# Fitting a nanobody to a fish C2 domain protein

The target is a C2 domain-containing protein from teleost fish, and the sequence here may be just one domain of it. The site lies mostly on beta strands, where hydrophobic side chains sit among charged ones.

Target sequence: MNNNNMAALVPEIRGLHVDEDESRILRVKVIAGIGLAKKDILGASDPYTRLSLYDPVTGELVSLQTKTIKKTLDPKWNEEFYFKVHPRKHRLLLEVFDENRLVSVFSTL

Starting nanobody (VHH): QVQLVESGGGLVQVGGSLRLSCVVSGSISNSYLIGWYRQAPGKRREMVADIYSTGTAYYAGSVKGRFTISRDNAKKTSYLQMNNVKPEDTGVYYCRLIPQGDYWGQGTQVTVSS

Predicted structure:
């Protein structure tokens, strides 16, 4: 799979909130994929986006995902997700899958 | 439109157990976290535990190993099981929807007595 070919994951990442216990809240809106690479010949693309919060030292903390939208290369998920984070310790990875095929990647933090 | 109602507070003896419930009314998505906080008189409100819709949970160090947070997404309910309670656990317990800081319950009093 090639990130540069097609995959356009359009996240909207809004700022962190200072919680009363001094944690930070990261809001991530997964808006759409645009022009995702088609799987093979006859396959309908059924994409979903997986969001993984992890610490590079200790591994994955939590994983959430959008609903799967059937038969599209231009999914419009418009789903919001919230993570309690330590911004300089944690990383957030977004991966667009069509079944088990990774189609696009976006990372932040 | 969104309301949280805590219940299950009361008097409990040191070393005893108590289970708190938080029922959320209104429309919420599975992307929200539910948190439990507590406040003793004269102290600032502190985090106790929070939980993702997946069941992944985090605890304050002072309660880890003694308290267990859970949630039932179908019932829009979170539970805080408090075991082996200590006098320091006395306070008003609140539940909260994260990310919205103003969605708090009214609180339920827990008093730990010897």
């Amino acid at each position: 799979m090639n990130n540069n070919n097609m995959a356009a994951l359009v996240p909207e990442i809004r700022g962190l909130h200072v919680d009363e216990d001094e944690s930070r809240i990261l809001r991530v809106k997964v808006i759409a994929g645009i022009g995702l690479a088609k799987k093979d010949i006859l396959g309908a693309s059924d994409p979903y986006t997986r969001l993984s919060l992890y610490d590079p030292v200790t591994g994955e903390l939590v994983s959430l995902q959008t609903k799967t939208i059937k038969k599209t290369l231009d999914p419009k998920w418009n789903e919001e997700f919230y993570f309690k984070v330590h911004p300089r310790k944690h990383r957030l990875l977004l991966e667009v899958f069509d079944e088990n095929r990774l189609v696009s990647v976006f990372s932040t933090l | 439109q969104v309301q949280l109602v805590e219940s299950g507070g009361g008097l409990v003896q040191v070393g005893g157990s108590l289970r708190l419930s938080c029922v959320v009314s209104g429309s919420i998505s599975n992307s929200y976290l539910i948190g439990w906080y507590r406040q003793a008189p004269g102290k600032r409100r502190e985090m106790v535990a929070d939980i993702y819709s997946t069941g992944t949970a985090y605890y304050a160090g002072s309660v880890k190993g003694r308290f267990t947070i859970s949630r039932d997404n179908a019932k829009k309910t979170s539970y805080l099981q408090m075991n082996n309670v200590k006098p320091e656990d006395t306070g008003v317990y609140y539940c909260r929807l994260i990310p919205q800081g103003d969605y708090w319950g009214q609180g339920t009093q827990v008093t730990v007595s010897s």

Numbering runs sequentially along each chain, not by an antibody scheme. All structures and effects are computed, with outcomes taken from interface scores and not from experiment. Each variant is made from the best design so far, called the reference, and compared with it. Mutations are always in the binder.

## The hydrophobic strands and their charged rim

Changing Ile98 to Leu reduces predicted binding. In CDR3, Ile98 rests against the target's Ile25, while the leucine variant has no reliable pose. The two side chains are isomers, so branching may matter in these surroundings.

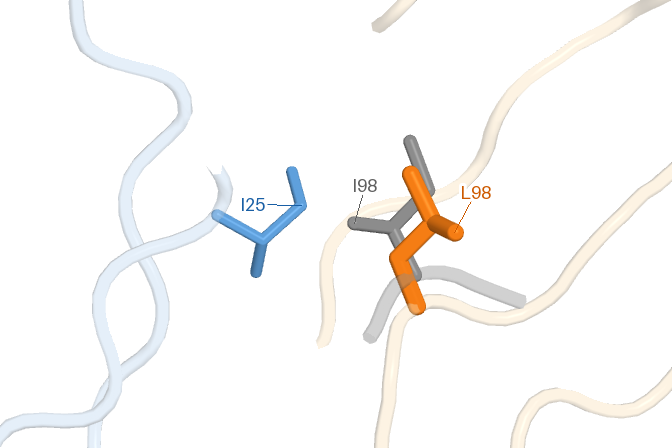
Ile98 to Leu beside target Ile25, with the old side chain gray, the new one orange and the target's residues blue. In every panel, a dashed line is a polar contact in that particular model; the text goes by what most predictions agree on, which may be fewer bonds.

Together, Tyr32 to His, Asp50 to Ile and Arg96 to Thr are far inferior by the score. Tyr32 only grazes the target's Tyr82, but Asp50 and Arg96 form salt bridges with its Lys84 and Asp19. Removing both charges could explain why the model cannot place this variant with confidence.

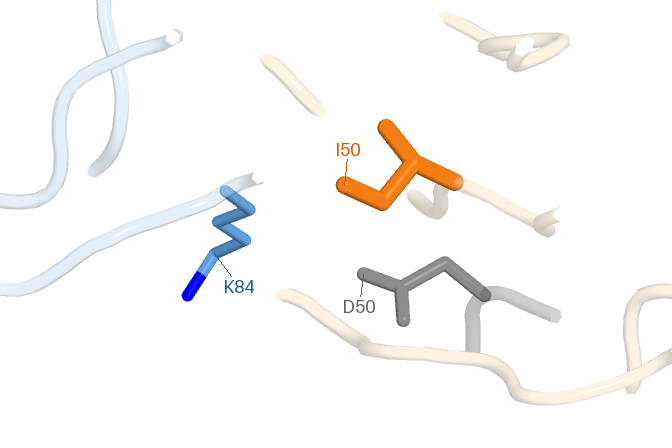
Asp50 to Ile beside target Lys84.

With Leu33 to Ile, Tyr52 to Phe and Thr54 to Glu, predicted binding is greatly reduced. Leu33 lies against the target's Tyr82, and Thr54 skims its strand from Val62 to Leu64. Tyr52, in CDR2, contacts target Val62 and Phe83 and hydrogen bonds to the backbone of Lys84. Phenylalanine lacks the hydroxyl, one possible reason no clear pose emerges.

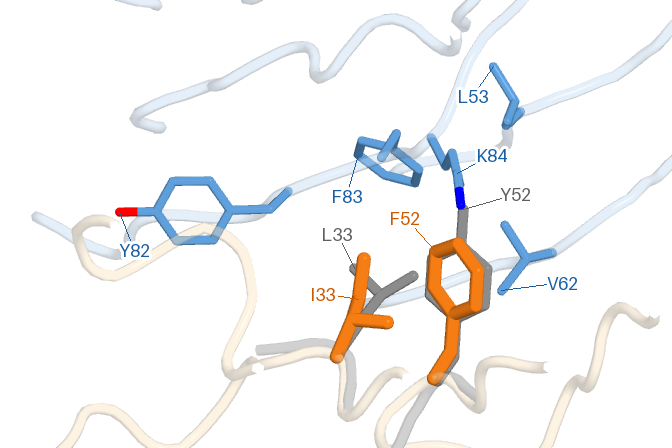
Tyr52 to Phe and Leu33 to Ile, overlaid on the reference pose near target Val62, Tyr82, Phe83 and Lys84.

Leu33 to Phe alone is far inferior by the score. Leucine's contact with the target's Tyr82 gives way to an uncertain placement, suggesting that a rigid ring is too bulky for this CDR1 position.

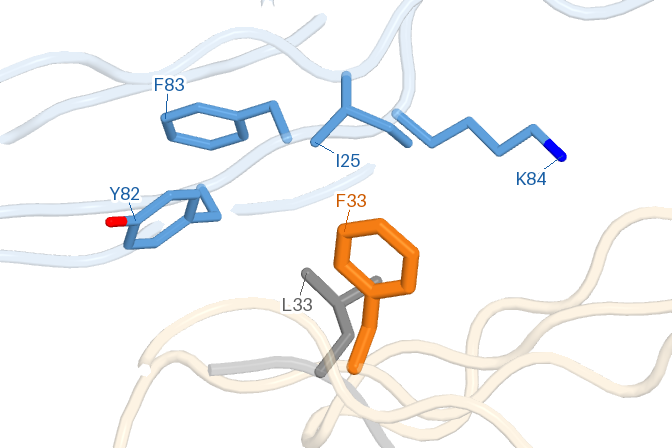
Leu33 to Phe among target Ile25, Tyr82, Phe83 and Lys84.

Combining Tyr52 to Ala, Thr54 to Phe and Tyr58 to Met sharply reduces predicted binding. Thr54 and Tyr58 make only glancing contacts, the latter with target Leu61. The new contacts are unresolved, but losing the Tyr52 ring from target Val62 and Phe83 seems the likeliest cost.

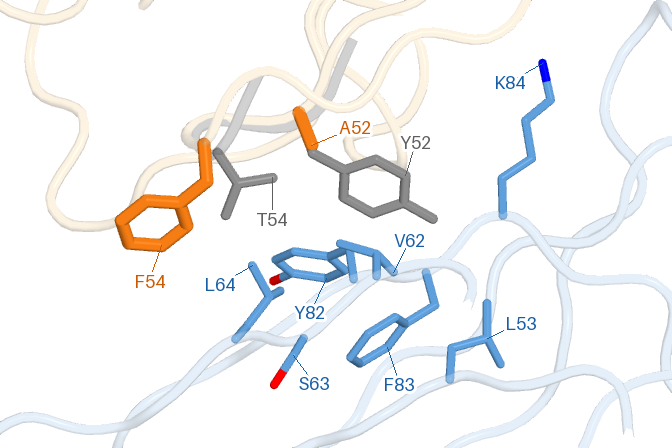
Tyr52 to Ala and Thr54 to Phe, overlaid on the reference pose near target Val62, Ser63, Leu64 and Phe83.

A variant with Ser31 to Thr, Tyr32 to Phe and Tyr52 to Phe is far inferior by the score and has no dependable pose. In the reference, Ser31 touches the target's Phe81 and hydrogen bonds to its Glu80 backbone, while Tyr32 brushes its Tyr82. An added methyl at position 31 or the missing Tyr52 hydroxyl could disturb the backbone bonds.

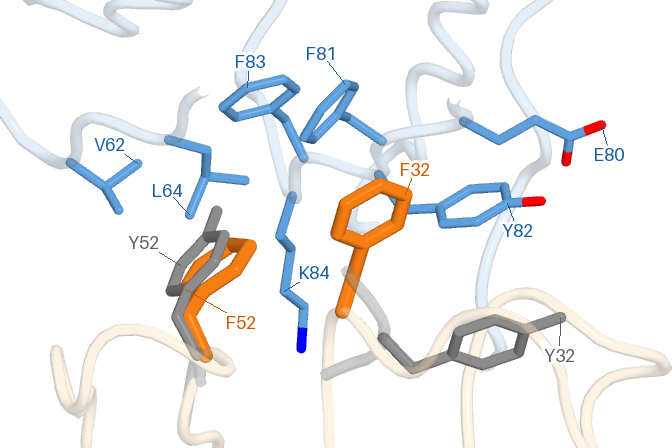
Tyr52 to Phe and Tyr32 to Phe, overlaid on the reference pose near target Val62 and Glu80 through Lys84.

Predicted binding is greatly reduced by Tyr52 to Leu, Thr54 to Asn and Arg96 to Tyr. Thr54 has little contact to lose, but leucine cannot copy tyrosine's hydrogen bond to target Lys84, and position 96 loses the charge that pairs with target Asp19. Either loss may contribute, and the new arrangement is uncertain.

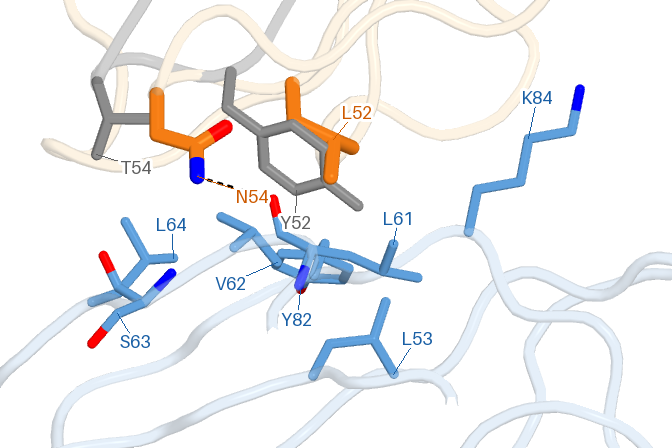
Tyr52 to Leu and Thr54 to Asn near target Val62, Ser63, Leu64 and Lys84.

## Around the target's Lys84 and Tyr82

Tyr58 to Asp improves predicted binding. The tyrosine hardly reaches the target's Leu61, whereas aspartate forms a salt bridge with its Lys84, joining the binder's Asp50. Trading an underused ring for a complementary charge plausibly explains the gain. This variant becomes the reference, and Asp58 is carried forward.

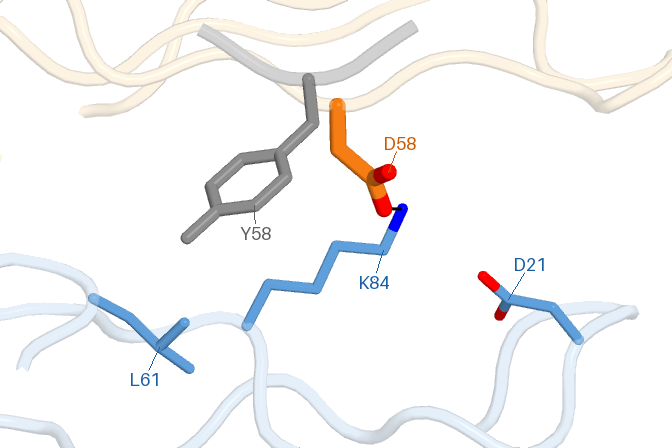
Tyr58 to Asp with target Asp21, Leu61 and Lys84.

Against this reference, Leu33 to Phe, Tyr52 to Glu and Pro99 to Val are far inferior by the score. Leu33 and Pro99 both lean on the target's Tyr82, and Tyr52 covers its Val62 and Phe83. No trustworthy pose results, perhaps because of crowding near Tyr82 or a charge on the hydrophobic patch.

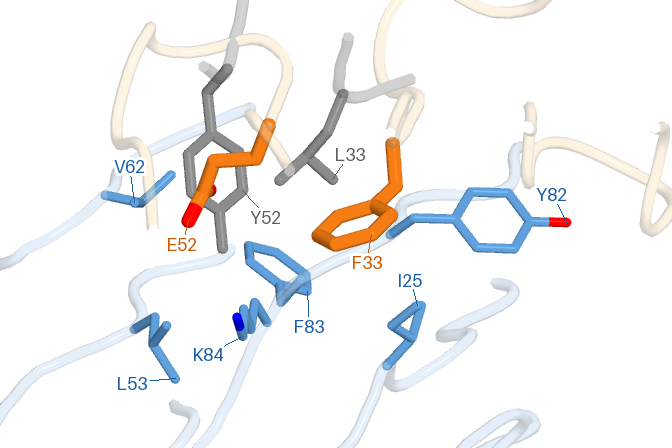
Tyr52 to Glu and Leu33 to Phe near target Val62, Tyr82, Phe83 and Lys84.

Tyr52 to Leu, Thr54 to Val and Pro99 to Thr strongly reduce predicted binding. The mutations remove the aromatic ring beside target Phe83 and the proline beside target Tyr82, and alter a marginal contact at position 54. Without a settled pose, their effects cannot be separated.

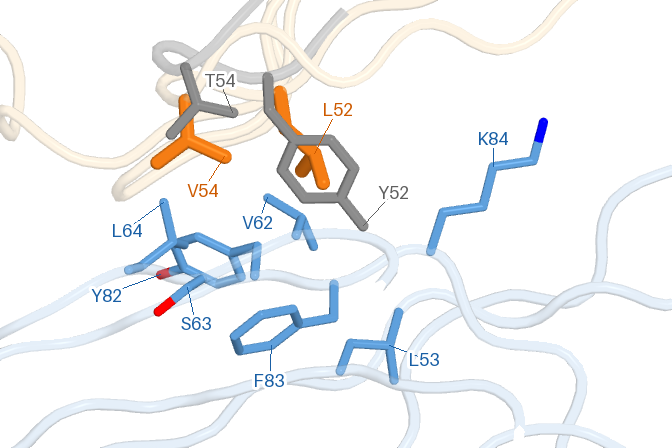
Tyr52 to Leu and Thr54 to Val, overlaid on the reference pose near target Val62, Leu64 and Phe83.

The variant carrying Leu33 to Ile, Tyr52 to Phe and Gln100 to Ser is far inferior by the score, and its placement is unclear. Gln100 has no stable target contact in the reference. Suspicion therefore falls on the reshaped side chain at target Tyr82 or the loss of the hydroxyl that reaches target Lys84.

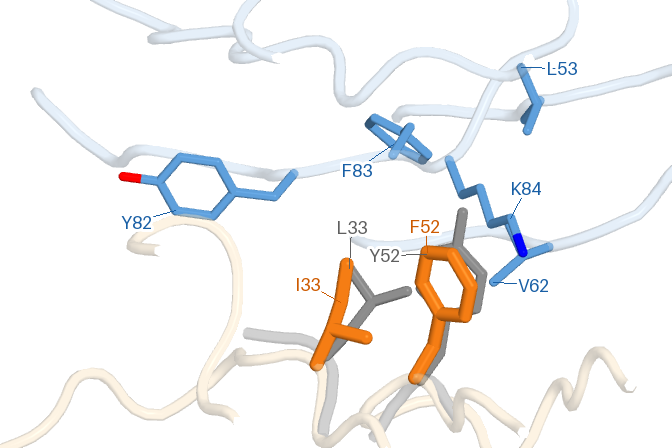
Tyr52 to Phe and Leu33 to Ile, overlaid on the reference pose near target Leu53, Val62, Tyr82 and Lys84.

When Ser31 to Thr joins Asp50 to Gly and Pro99 to Glu, predicted binding is greatly reduced. The original residues contact the target's Glu80 and Phe81, its Lys84, and its Tyr82, respectively. Glycine gives up both packing and charge at Lys84, though the unresolved pose leaves the cause open.

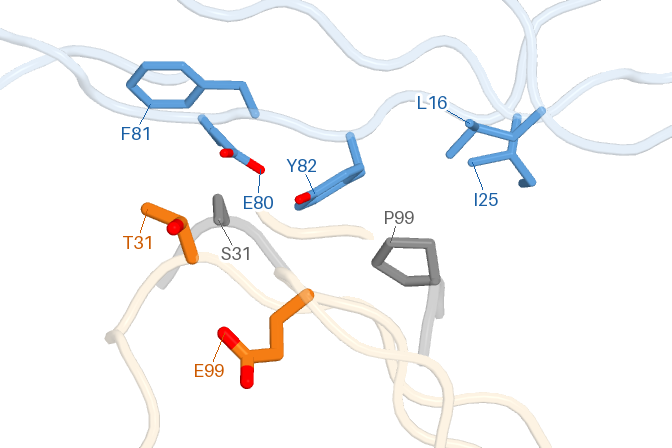
Ser31 to Thr and Pro99 to Glu, overlaid on the reference pose near target Glu80, Phe81 and Tyr82.

Leu33 to Tyr, Asp50 to Trp and Pro99 to Trp make a variant far inferior by the score. Large aromatics replace compact residues that fit against the target's Tyr82 and Lys84. The model finds no convincing fit, possibly because the added bulk holds the surfaces apart.

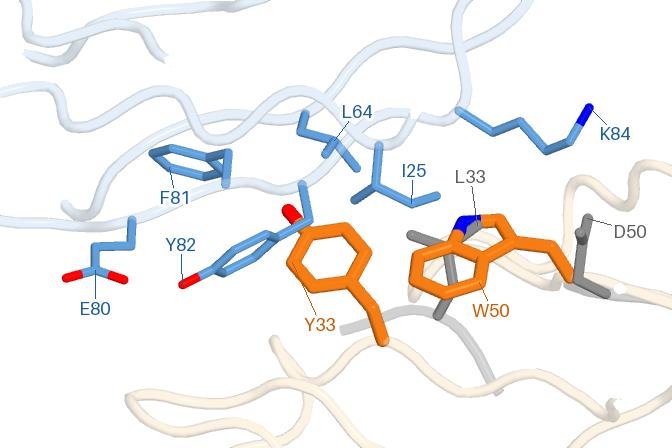
Leu33 to Tyr and Asp50 to Trp near target Ile25, Tyr82 and Lys84.

On its own, Tyr52 to Glu greatly reduces predicted binding. Tyrosine combines packing against target Val62 and Phe83 with a hydrogen bond to the Lys84 backbone, while glutamate yields no reliable pose. A charged side chain without a ring appears poorly suited to this hydrophobic spot.

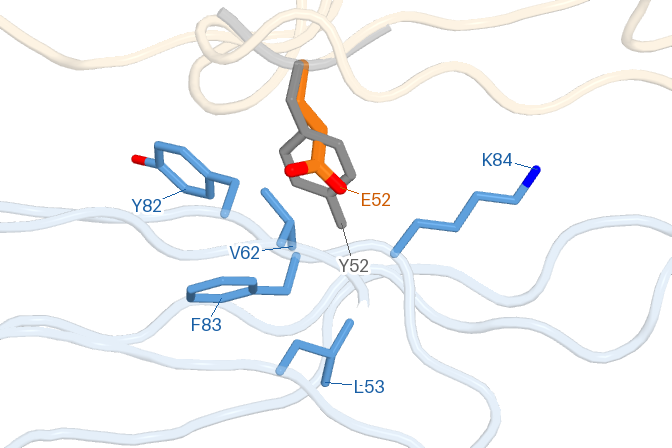
Tyr52 to Glu, overlaid on the reference pose near target Val62, Phe83 and Lys84.

## Along the target strand from Glu79 to Lys84

With Asn30 to Arg, Ile98 to Leu and Pro99 to Gln, the variant is far superior by the score. Asn30 has no lasting target contact, but arginine reaches a salt bridge with the target's Glu79 and a hydrogen bond to its Gln65 backbone. Leu98 keeps the contact with target Ile25 and adds Tyr82. Gln99 gives up proline's packing against Tyr82 and only brushes that residue and Glu80.

The pose also shifts. The binder's Leu33, Met47 and Gln100 gain contacts with target Phe83, Lys84 and Glu80, respectively, while Ser31 loses its backbone hydrogen bond and Tyr32 its packing against target Tyr82. Since Leu98 alone is unfavorable in the starting design, its value seems to depend on context. Arg30 is an appealing explanation, but no variant isolates it. All three mutations enter the reference.

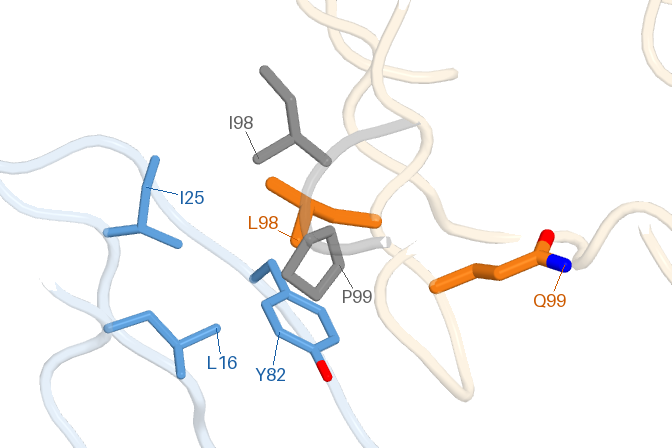
Ile98 to Leu and Pro99 to Gln with target Leu16, Ile25 and Tyr82.

Asp50 to Leu leaves predicted binding essentially unchanged. Leucine loses the salt bridge to the target's Lys84 but still lies against that side chain. Packing may be enough here because the binder's Asp58 also offers a negative charge. The reference keeps Asp50.

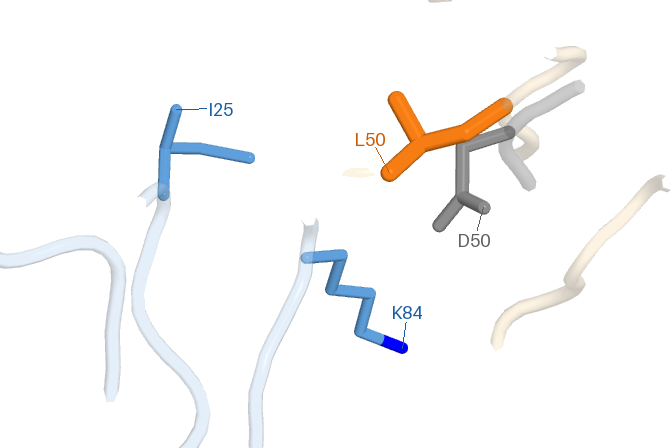
Asp50 to Leu with target Ile25 and Lys84.

Gly101 to Met is far inferior by the score. Glycine sits just within reach of the target's Glu80 and Tyr82, while methionine finds no steady partner. Elsewhere, Leu33 loses its packing against target Phe83, as do Met47 and Asp58 against target Lys84. Glycine's small size or flexibility may let CDR3 take a shape that seats the whole binder.

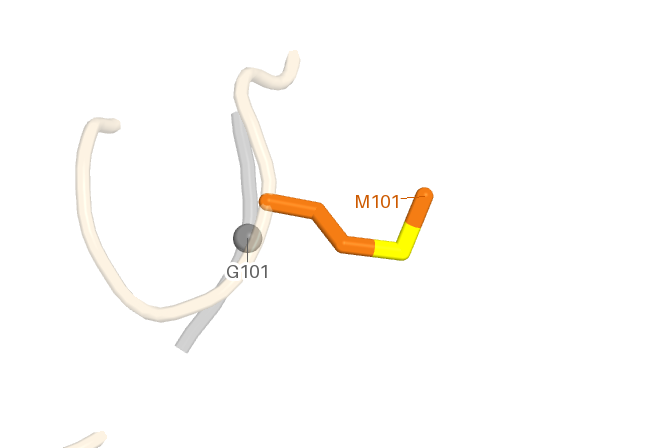
Gly101 to Met, with the old binder overlaid on the new pose and no target residue near enough to draw.

Predicted binding is sharply reduced by Tyr52 to Lys, Arg96 to Gln and Gly101 to Glu. In this reference Arg96 only grazes target Ile25, so the likelier costs are losing Tyr52 from the hydrophobic patch and adding a side chain at position 101. The pose is too uncertain to confirm either.

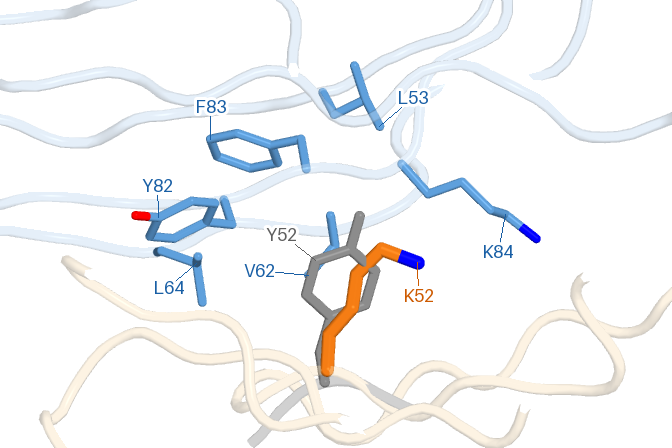
Tyr52 to Lys, overlaid on the reference pose near target Val62, Phe83 and Lys84.

## The whole interface

The best design carries Asn30 to Arg, Tyr58 to Asp, Ile98 to Leu and Pro99 to Gln. It is far superior to the start by the score, and its interface is predicted with moderate confidence.

Final sequence: QVQLVESGGGLVQVGGSLRLSCVVSGSISRSYLIGWYRQAPGKRREMVADIYSTGTADYAGSVKGRFTISRDNAKKTSYLQMNNVKPEDTGVYYCRLLQQGDYWGQGTQVTVSS

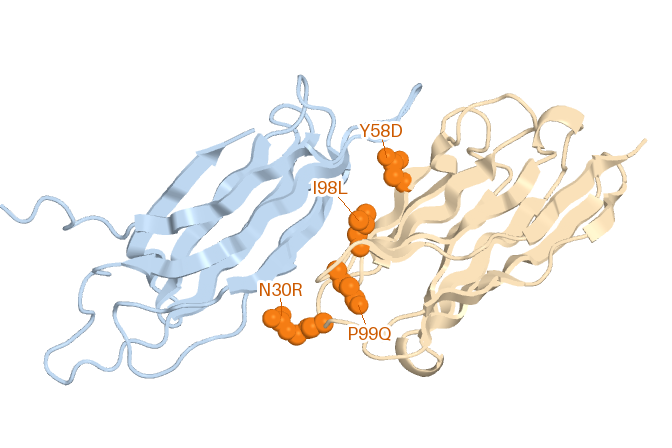
The final complex, with the target pale blue, the binder pale orange and side chains that differ from the start as orange spheres.

The predictions favor a binder that covers the hydrophobic strands and pairs with the charges beside them. At the center they favor Tyr52, with a ring for target Val62 and Phe83 and a hydroxyl for the Lys84 backbone. Every variant replacing it fares far worse, although only glutamate is tested alone. Medium-sized aliphatic residues fill out the patch: Leu33 against target Phe83 and, in the final pose, Leu98 against target Ile25 and Tyr82.

At the rim, the predictions favor an acid at binder position 58 for the target's Lys84. With that in place, position 50 can be aspartate or leucine. The best design also offers Arg30 to target Glu79, a choice supported only together with Leu98 and Gln99, and Gln100 to the target's Glu80 backbone. The changes to avoid, by these predictions, are replacing Tyr52, putting an aromatic ring at position 33 and swapping Gly101 for a long side chain.